# Mutations in a minibinder against a Clostridium DUF669 protein

The target is a DUF669 domain-containing protein from Clostridium.

Target sequence: MAVKKVSHIIRPQVTSRIVDENQVIQLEEIQPKFGNGTERAIILGFEATTPATSKGRFVKRAKVTFAIGEYQLNQNFLLINYPGQLIYQLFMAVVGRTNNVTIDELLNKEVGLELKNVTTDKGIYTNVTRIFNVSELQEQEEDSHEETAEE

Starting binder sequence: SEYVRTLEDLERLFERFKRGELTKDEVVRILREAGVADAEDYVNFLDGNEASDEETRFIAELALEEIRQ

Structure prediction before any mutation:
């Protein structure tokens, strides 16, 4: 008796790759690392970066690394002593002055950051919009207990 | 939305901001899309009605340098 090998290959890949027609296809959601709003941060690093020049003027730049919880945020700074600049706000928030500030005075210090996510075609970017002394965070917590804003 | 790649694009963008035709958030978004990581600082420098033509060009050159990195 000849045993006929069933060589009619059932197209197994169709059934083997489809487990269940009702199976939900799960997609990963892309989420920003940070929300909008205020955060408490620690200054981990301050690195000079390549300055920019134009017609006999130049501005130094730096990258500051902040620790926010378990994440890090890198922020580039223009080293211009002008009110409104983030570097000005950083120096005032940590040291209370903008002259003769050293890197040692900044490292491992706490600051408050205000963060805003910007959605672009290339992704979600977290911007630092304001930098302030951590006492403002402490005052916010204490004010919620005191209540009544005399102001 | 708007796309900036050249010094002229940036100067035009910043002049529109200085004239009040664009909000700070709009300019920051356009700069971030172009690859300017420090967009907030650049816009803050221009804000306040005192940026001269020379200062505006200088900031545009800084932004352009970031775009081309």
């Amino acid at each position: 008796m000849a045993v006929k090998k069933v060589s009619h290959i059932i197209r197994p890949q169709v059934t083997s790759r489809i487990v269940d027609e009702n199976q939900v296809i799960q997609l990963e959601e892309i989420q920003p690392k940070f929300g909008n709003g205020t955060e408490r941060a620690i200054i981990l690093g301050f690195e000079a970066t390549t300055p920019a020049t134009s017609k006999g003027r130049f501005v130094k730049r730096a990258k500051v690394t902040f620790a926010i919880g378990e994440y890090q945020l890198n922020q580039n700074f223009l080293l211009i002593n002008y009110p409104g600049q983030l570097i000005y706000q950083l120096f005032m928030a940590v040291v209370g002055r903008t002259n003769n500030v050293t890197i040692d005075e900044l490292l491992n210090k706490e600051v408050g950051l205000e963060l805003k996510n910007v959605t672009t075609d290339k992704g979600i970017y977290t911007n630092v919009t304001r930098i302030f002394n951590v006492s403002e965070l402490q005052e916010q917590e204490e004010d919620s207990h005191e209540e009544t804003a005399e102001e | 939305s708007e796309y900036v790649r050249t010094l002229e694009d940036l100067e035009r963008l910043f002049e529109r901001f200085k004239r009040g035709e664009l909000t700070k958030d709009e300019v920051v978004r356009i700069l971030r899309e172009a690859g300017v990581a420090d967009a907030e600082d650049y816009v803050n420098f221009l804000d306040g009605n005192e940026a001269s033509d020379e200062e505006t060009r200088f900031i545009a050159e800084l932004a352009l340098e970031e775009i081309r990195q």

All structures and outcomes here are predicted by a model rather than measured, and real binding may differ.

(1) The N44A mutation makes the binder less likely to bind than the starting design, by the model. In the binder's third helix, N44 hydrogen-bonds to the backbone of target G84. Alanine's side chain cannot do this, which may explain why the variant is not placed on the target with confidence.

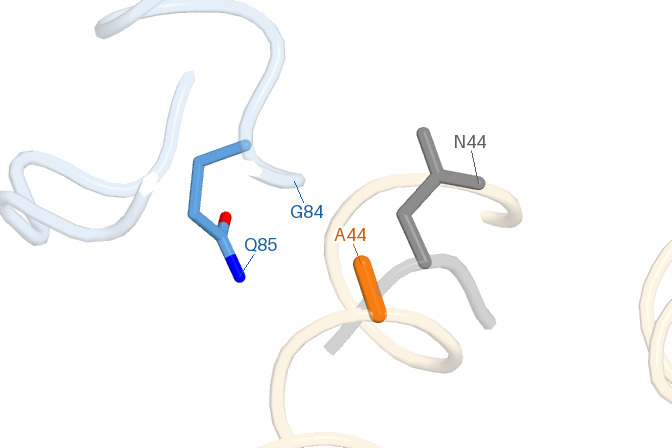
N44A beside target G84 and Q85, with the old side chain in gray, the new one in orange and target residues in blue. In every panel, a dashed line is a polar contact in that particular model; only those that persist from model to model count as bonds in the text.

(2) With E33W, the model again finds binding less likely. E33, in helix 2, rests against target T120 and forms a backbone hydrogen bond with K122, close to the like-charged D121. Tryptophan removes that pairing of charges but yields no reliable binding geometry, perhaps because a bulky ring suits this polar loop poorly.

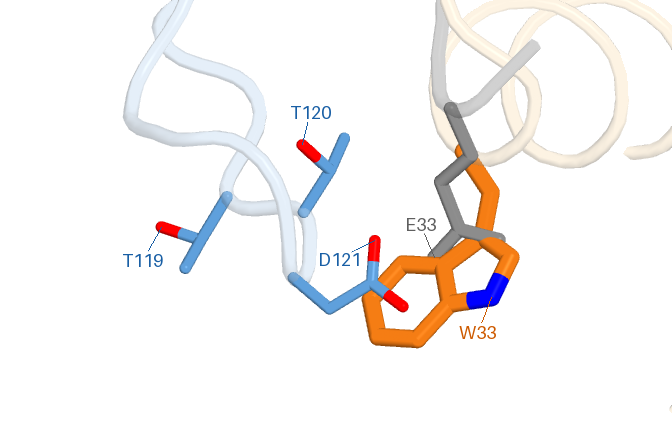
E33W with target T119, T120 and D121.

(3) D41I lowers the predicted likelihood of binding. From helix 3, D41 hydrogen-bonds to the backbone of target L78 and L86 and lies against Q85. An isoleucine side chain cannot satisfy backbone polar groups, a plausible reason why the complex becomes uncertain.

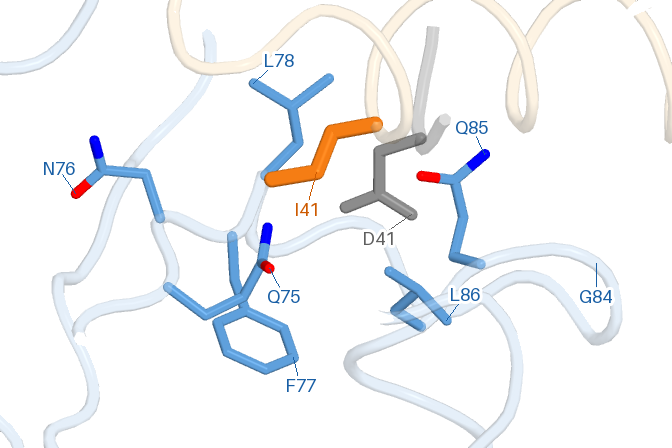
D41I among target L78, G84, Q85 and L86.

(4) The F58L variant is less likely to bind, by the model. Binder F58 extends from helix 4 onto target strand residues R57 and V59. Leucine gives no dependable placement, suggesting that hydrophobicity alone cannot replace the broad aromatic ring.

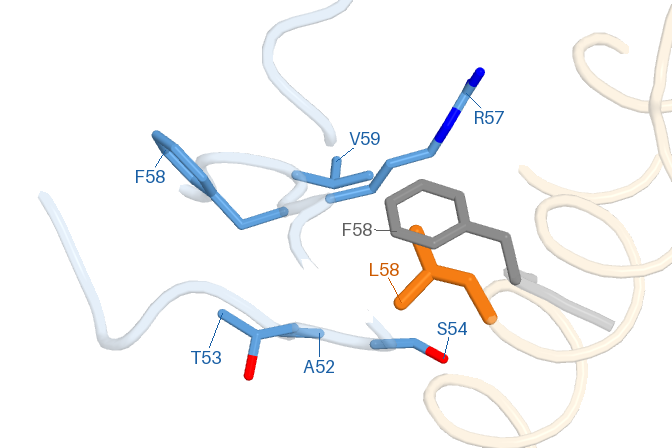
Binder mutation F58L facing target R57, F58 and V59.

(5) F58S also leaves the design less likely to bind in the prediction. Small, polar serine has little surface with which to cover target R57 and V59. The complex is again unresolved, consistent with a need for the ring.

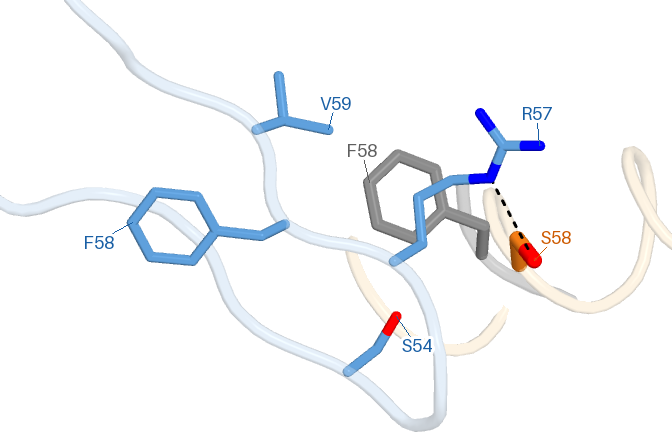
Binder mutation F58S near target S54, R57 and V59.

(6) A60L makes the design far more likely to bind, by the model. Neither residue at this helix 4 position keeps a contact with the target. Elsewhere, binder D41 gains a hydrogen bond to target Q85, binder F45 gains a backbone hydrogen bond with the same residue, and binder L62 reaches target S54. Leucine may act indirectly, by steadying the binder's helices. A60L is carried forward as the best design so far.

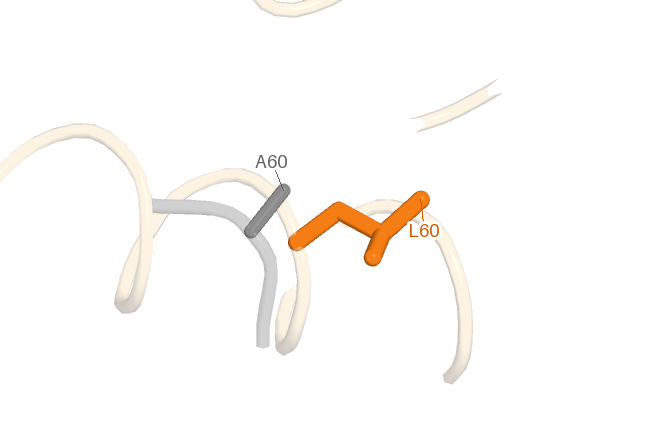
A60L, with no target residue near enough to be drawn.

(7) Adding R32A to the A60L design makes predicted binding less likely. In helix 2, R32 lies against target Y125 and hydrogen-bonds to N127, whereas alanine only grazes target V118 and T120. Binder A37 and D38 find new contacts, but D38 loses its salt bridge to target R61. Arginine's reach may help hold this region in register.

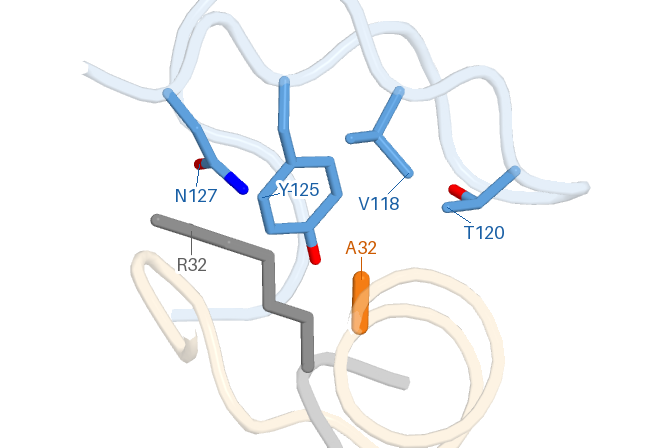
R32A with target V118, T120, Y125 and N127.

(8) The model rates E65I far less likely to bind than the best design so far. E65, in helix 4, only brushes target T53 and S54, yet with isoleucine the binder has no convincing position. Such light contacts do not explain so large an effect.

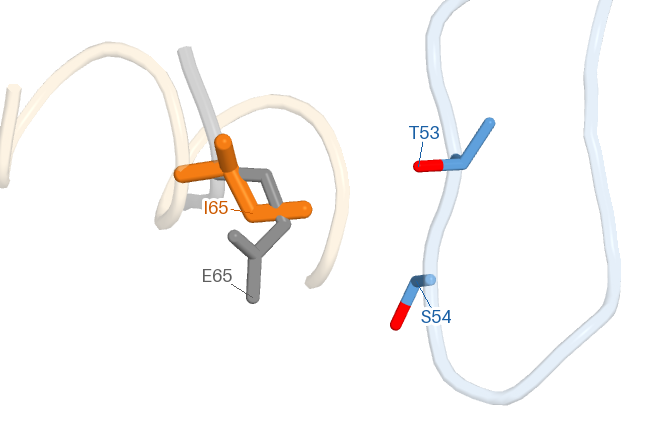
E65I beside target T53 and S54.

(9) E40I raises the modelled likelihood of binding. This helix 3 position exchanges glutamate's contact with target T129 for isoleucine's with N127, and a branched, uncharged side chain may fit that strand better. Binder E33 gains a hydrogen bond to the backbone of target D121, and binder D38 one to target N76, although binder R32 loses its bond to N127. The best design so far becomes E40I/A60L.

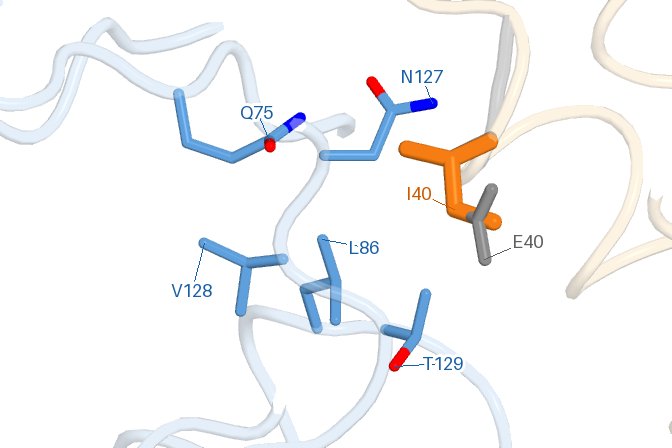
E40I against target N127, V128 and T129.

(10) On this background, E33H is less likely to bind, by the model. Histidine still touches target D121 but gives up glutamate's hydrogen bond to that residue's backbone and its packing against T120. As with tryptophan, the lost contacts appear to outweigh any relief of charge repulsion.

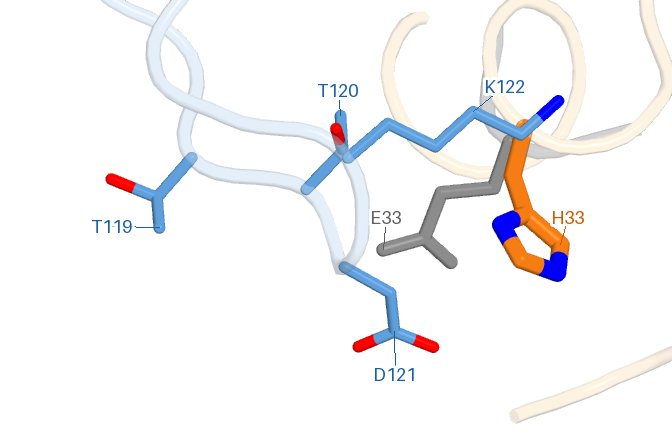
E33H near target T120, D121 and K122.

(11) I40Y reduces the predicted chance of binding. Tyrosine keeps isoleucine's contact with target N127 and adds T129, but packing is lost between binder R32 and target T120, and between binder D38 and target N76. The larger ring may gain its extra contact by displacing its neighbours.

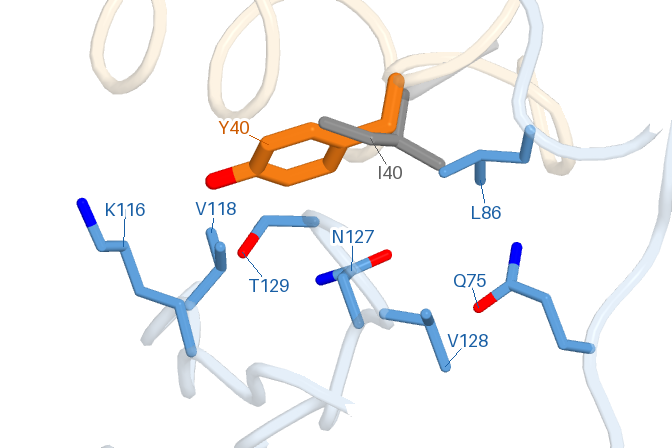
I40Y with target V118, N127 and T129.

(12) With D41N, binding is far less likely according to the model. Aspartate's hydrogen bonds to the backbone of target L78 and L86 give way to one with the backbone of N76, and binder F45 loses its backbone bond with target Q85. Since asparagine is almost the same size, this result and D41I together point to a need for the charged carboxylate, a strong acceptor for backbone NH groups.

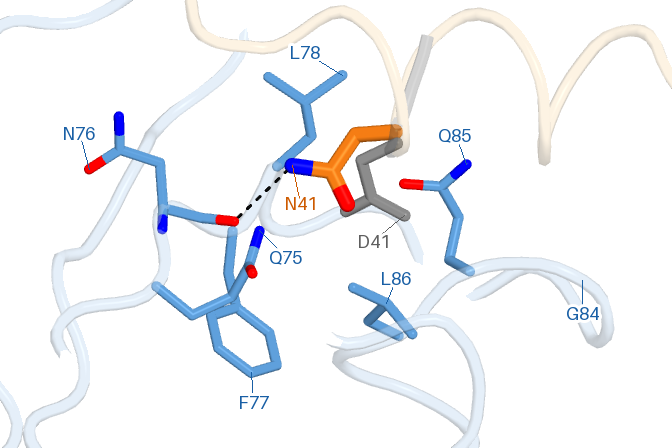
D41N among target N76, L78, Q85 and L86.

(13) The G48N variant is more likely to bind, by the model. Glycine in this binder loop has no lasting target contact, whereas asparagine rests against target Y82, plausibly extending the interface. Binder E61 also meets target K55, while binder R32 leaves target T120. The mutation is kept, making E40I/G48N/A60L the best design so far.

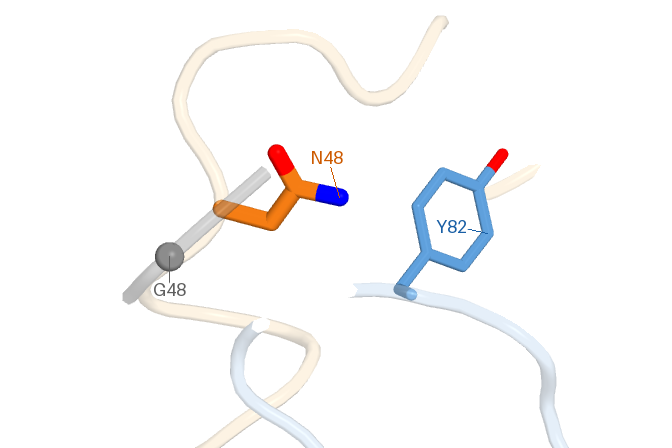
G48N beside target Y82.

(14) I40A leaves this design far less likely to bind in the model. Isoleucine packs against target N127, but alanine scarcely reaches N127 or V128. The hydrogen bond from binder D38 to target N76 and the salt bridge from binder E54 to target R57 also disappear. Taken with glutamate and tyrosine, this suggests that the site prefers a medium-sized nonpolar residue.

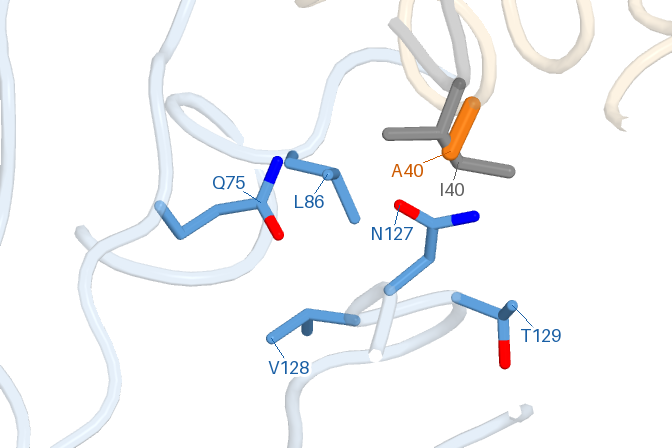
I40A facing target N127, V128 and T129.

(15) Predicted binding becomes far less likely with N44E. In the best design so far, N44 only skims target G84, Q85 and L86. Glutamate settles against L86, while binder D41 loses backbone hydrogen bonds with target Q85 and L86. A second carboxylate one helical turn from D41 may disturb that network.

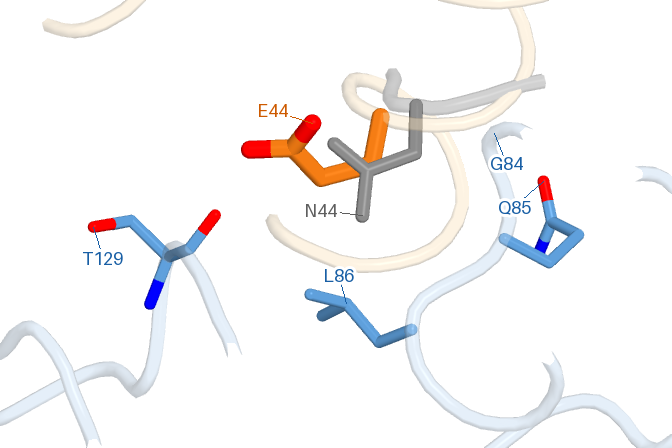
N44E with target G84, Q85 and L86.

(16) By the model, E55L is less likely to bind. E55, in helix 4, hydrogen-bonds to target Y82, while leucine merely touches it. Binder F45 also parts from target I80, and binder E54 loses its salt bridge with target R57. A polar partner for the tyrosine seems more useful here than added hydrophobic surface.

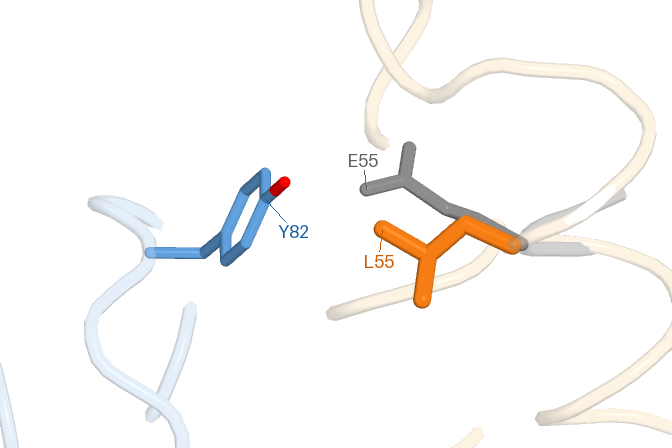
E55L next to target Y82.

(17) E65L makes binding far less likely in the prediction. Glutamate now lies against target S54, whereas leucine contacts T53, and binder D38 loses both its salt bridge to target R61 and its packing against L78. Together with E65I, this suggests that an aliphatic side chain suits this polar edge poorly.

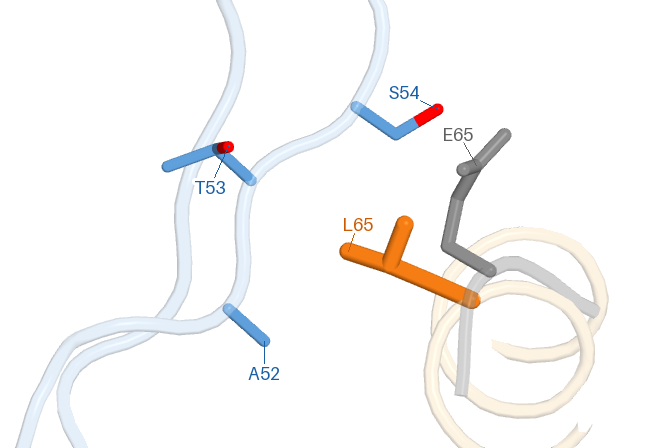
E65L alongside target A52, T53 and S54.

(18) The model finds F58M less likely to bind. The binder's phenylalanine spans target R57, F58 and V59, but methionine retains only R57. As with leucine and serine, the probable cause is the loss of a flat ring that covers the strand.

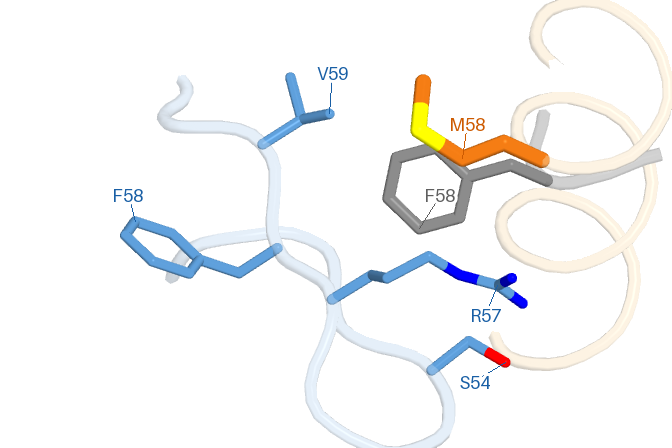
Binder mutation F58M opposite target R57, F58 and V59.

The best design overall is E40I/G48N/A60L. By the model, it is far more likely to bind than the starting design, and its interface is predicted with confidence.

Final binder sequence: SEYVRTLEDLERLFERFKRGELTKDEVVRILREAGVADAIDYVNFLDNNEASDEETRFILELALEEIRQ

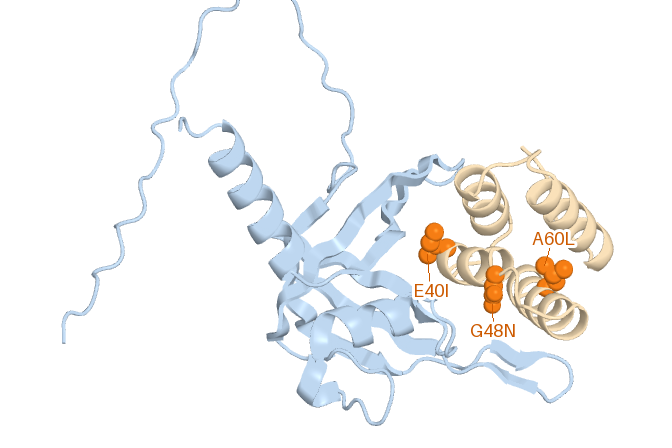
The whole final complex, with the target in pale blue, the binder in pale orange and the side chains changed by E40I/G48N/A60L as orange spheres.

The predictions favor a binder anchored by an aspartate at position 41, bonded to the backbone of target L78 and L86, and a phenylalanine at 58, covering target R57 to V59. Around these, they prefer a medium-sized hydrophobic residue at 40 against target N127, asparagine at 48 against target Y82, and arginine at 32 along target Y125. Glutamate is preferred to the replacements tried at binder positions 33, 55 and 65, even where it sits near a like charge. Leucine at 60 brings the largest predicted gain despite making no steady target contact.

The changes to avoid in the binder, by the same predictions, are removing the carboxylate at 41 or the ring at 58, making position 40 very small or bulky, replacing N44 with alanine or glutamate, and putting aliphatic side chains at 55 or 65.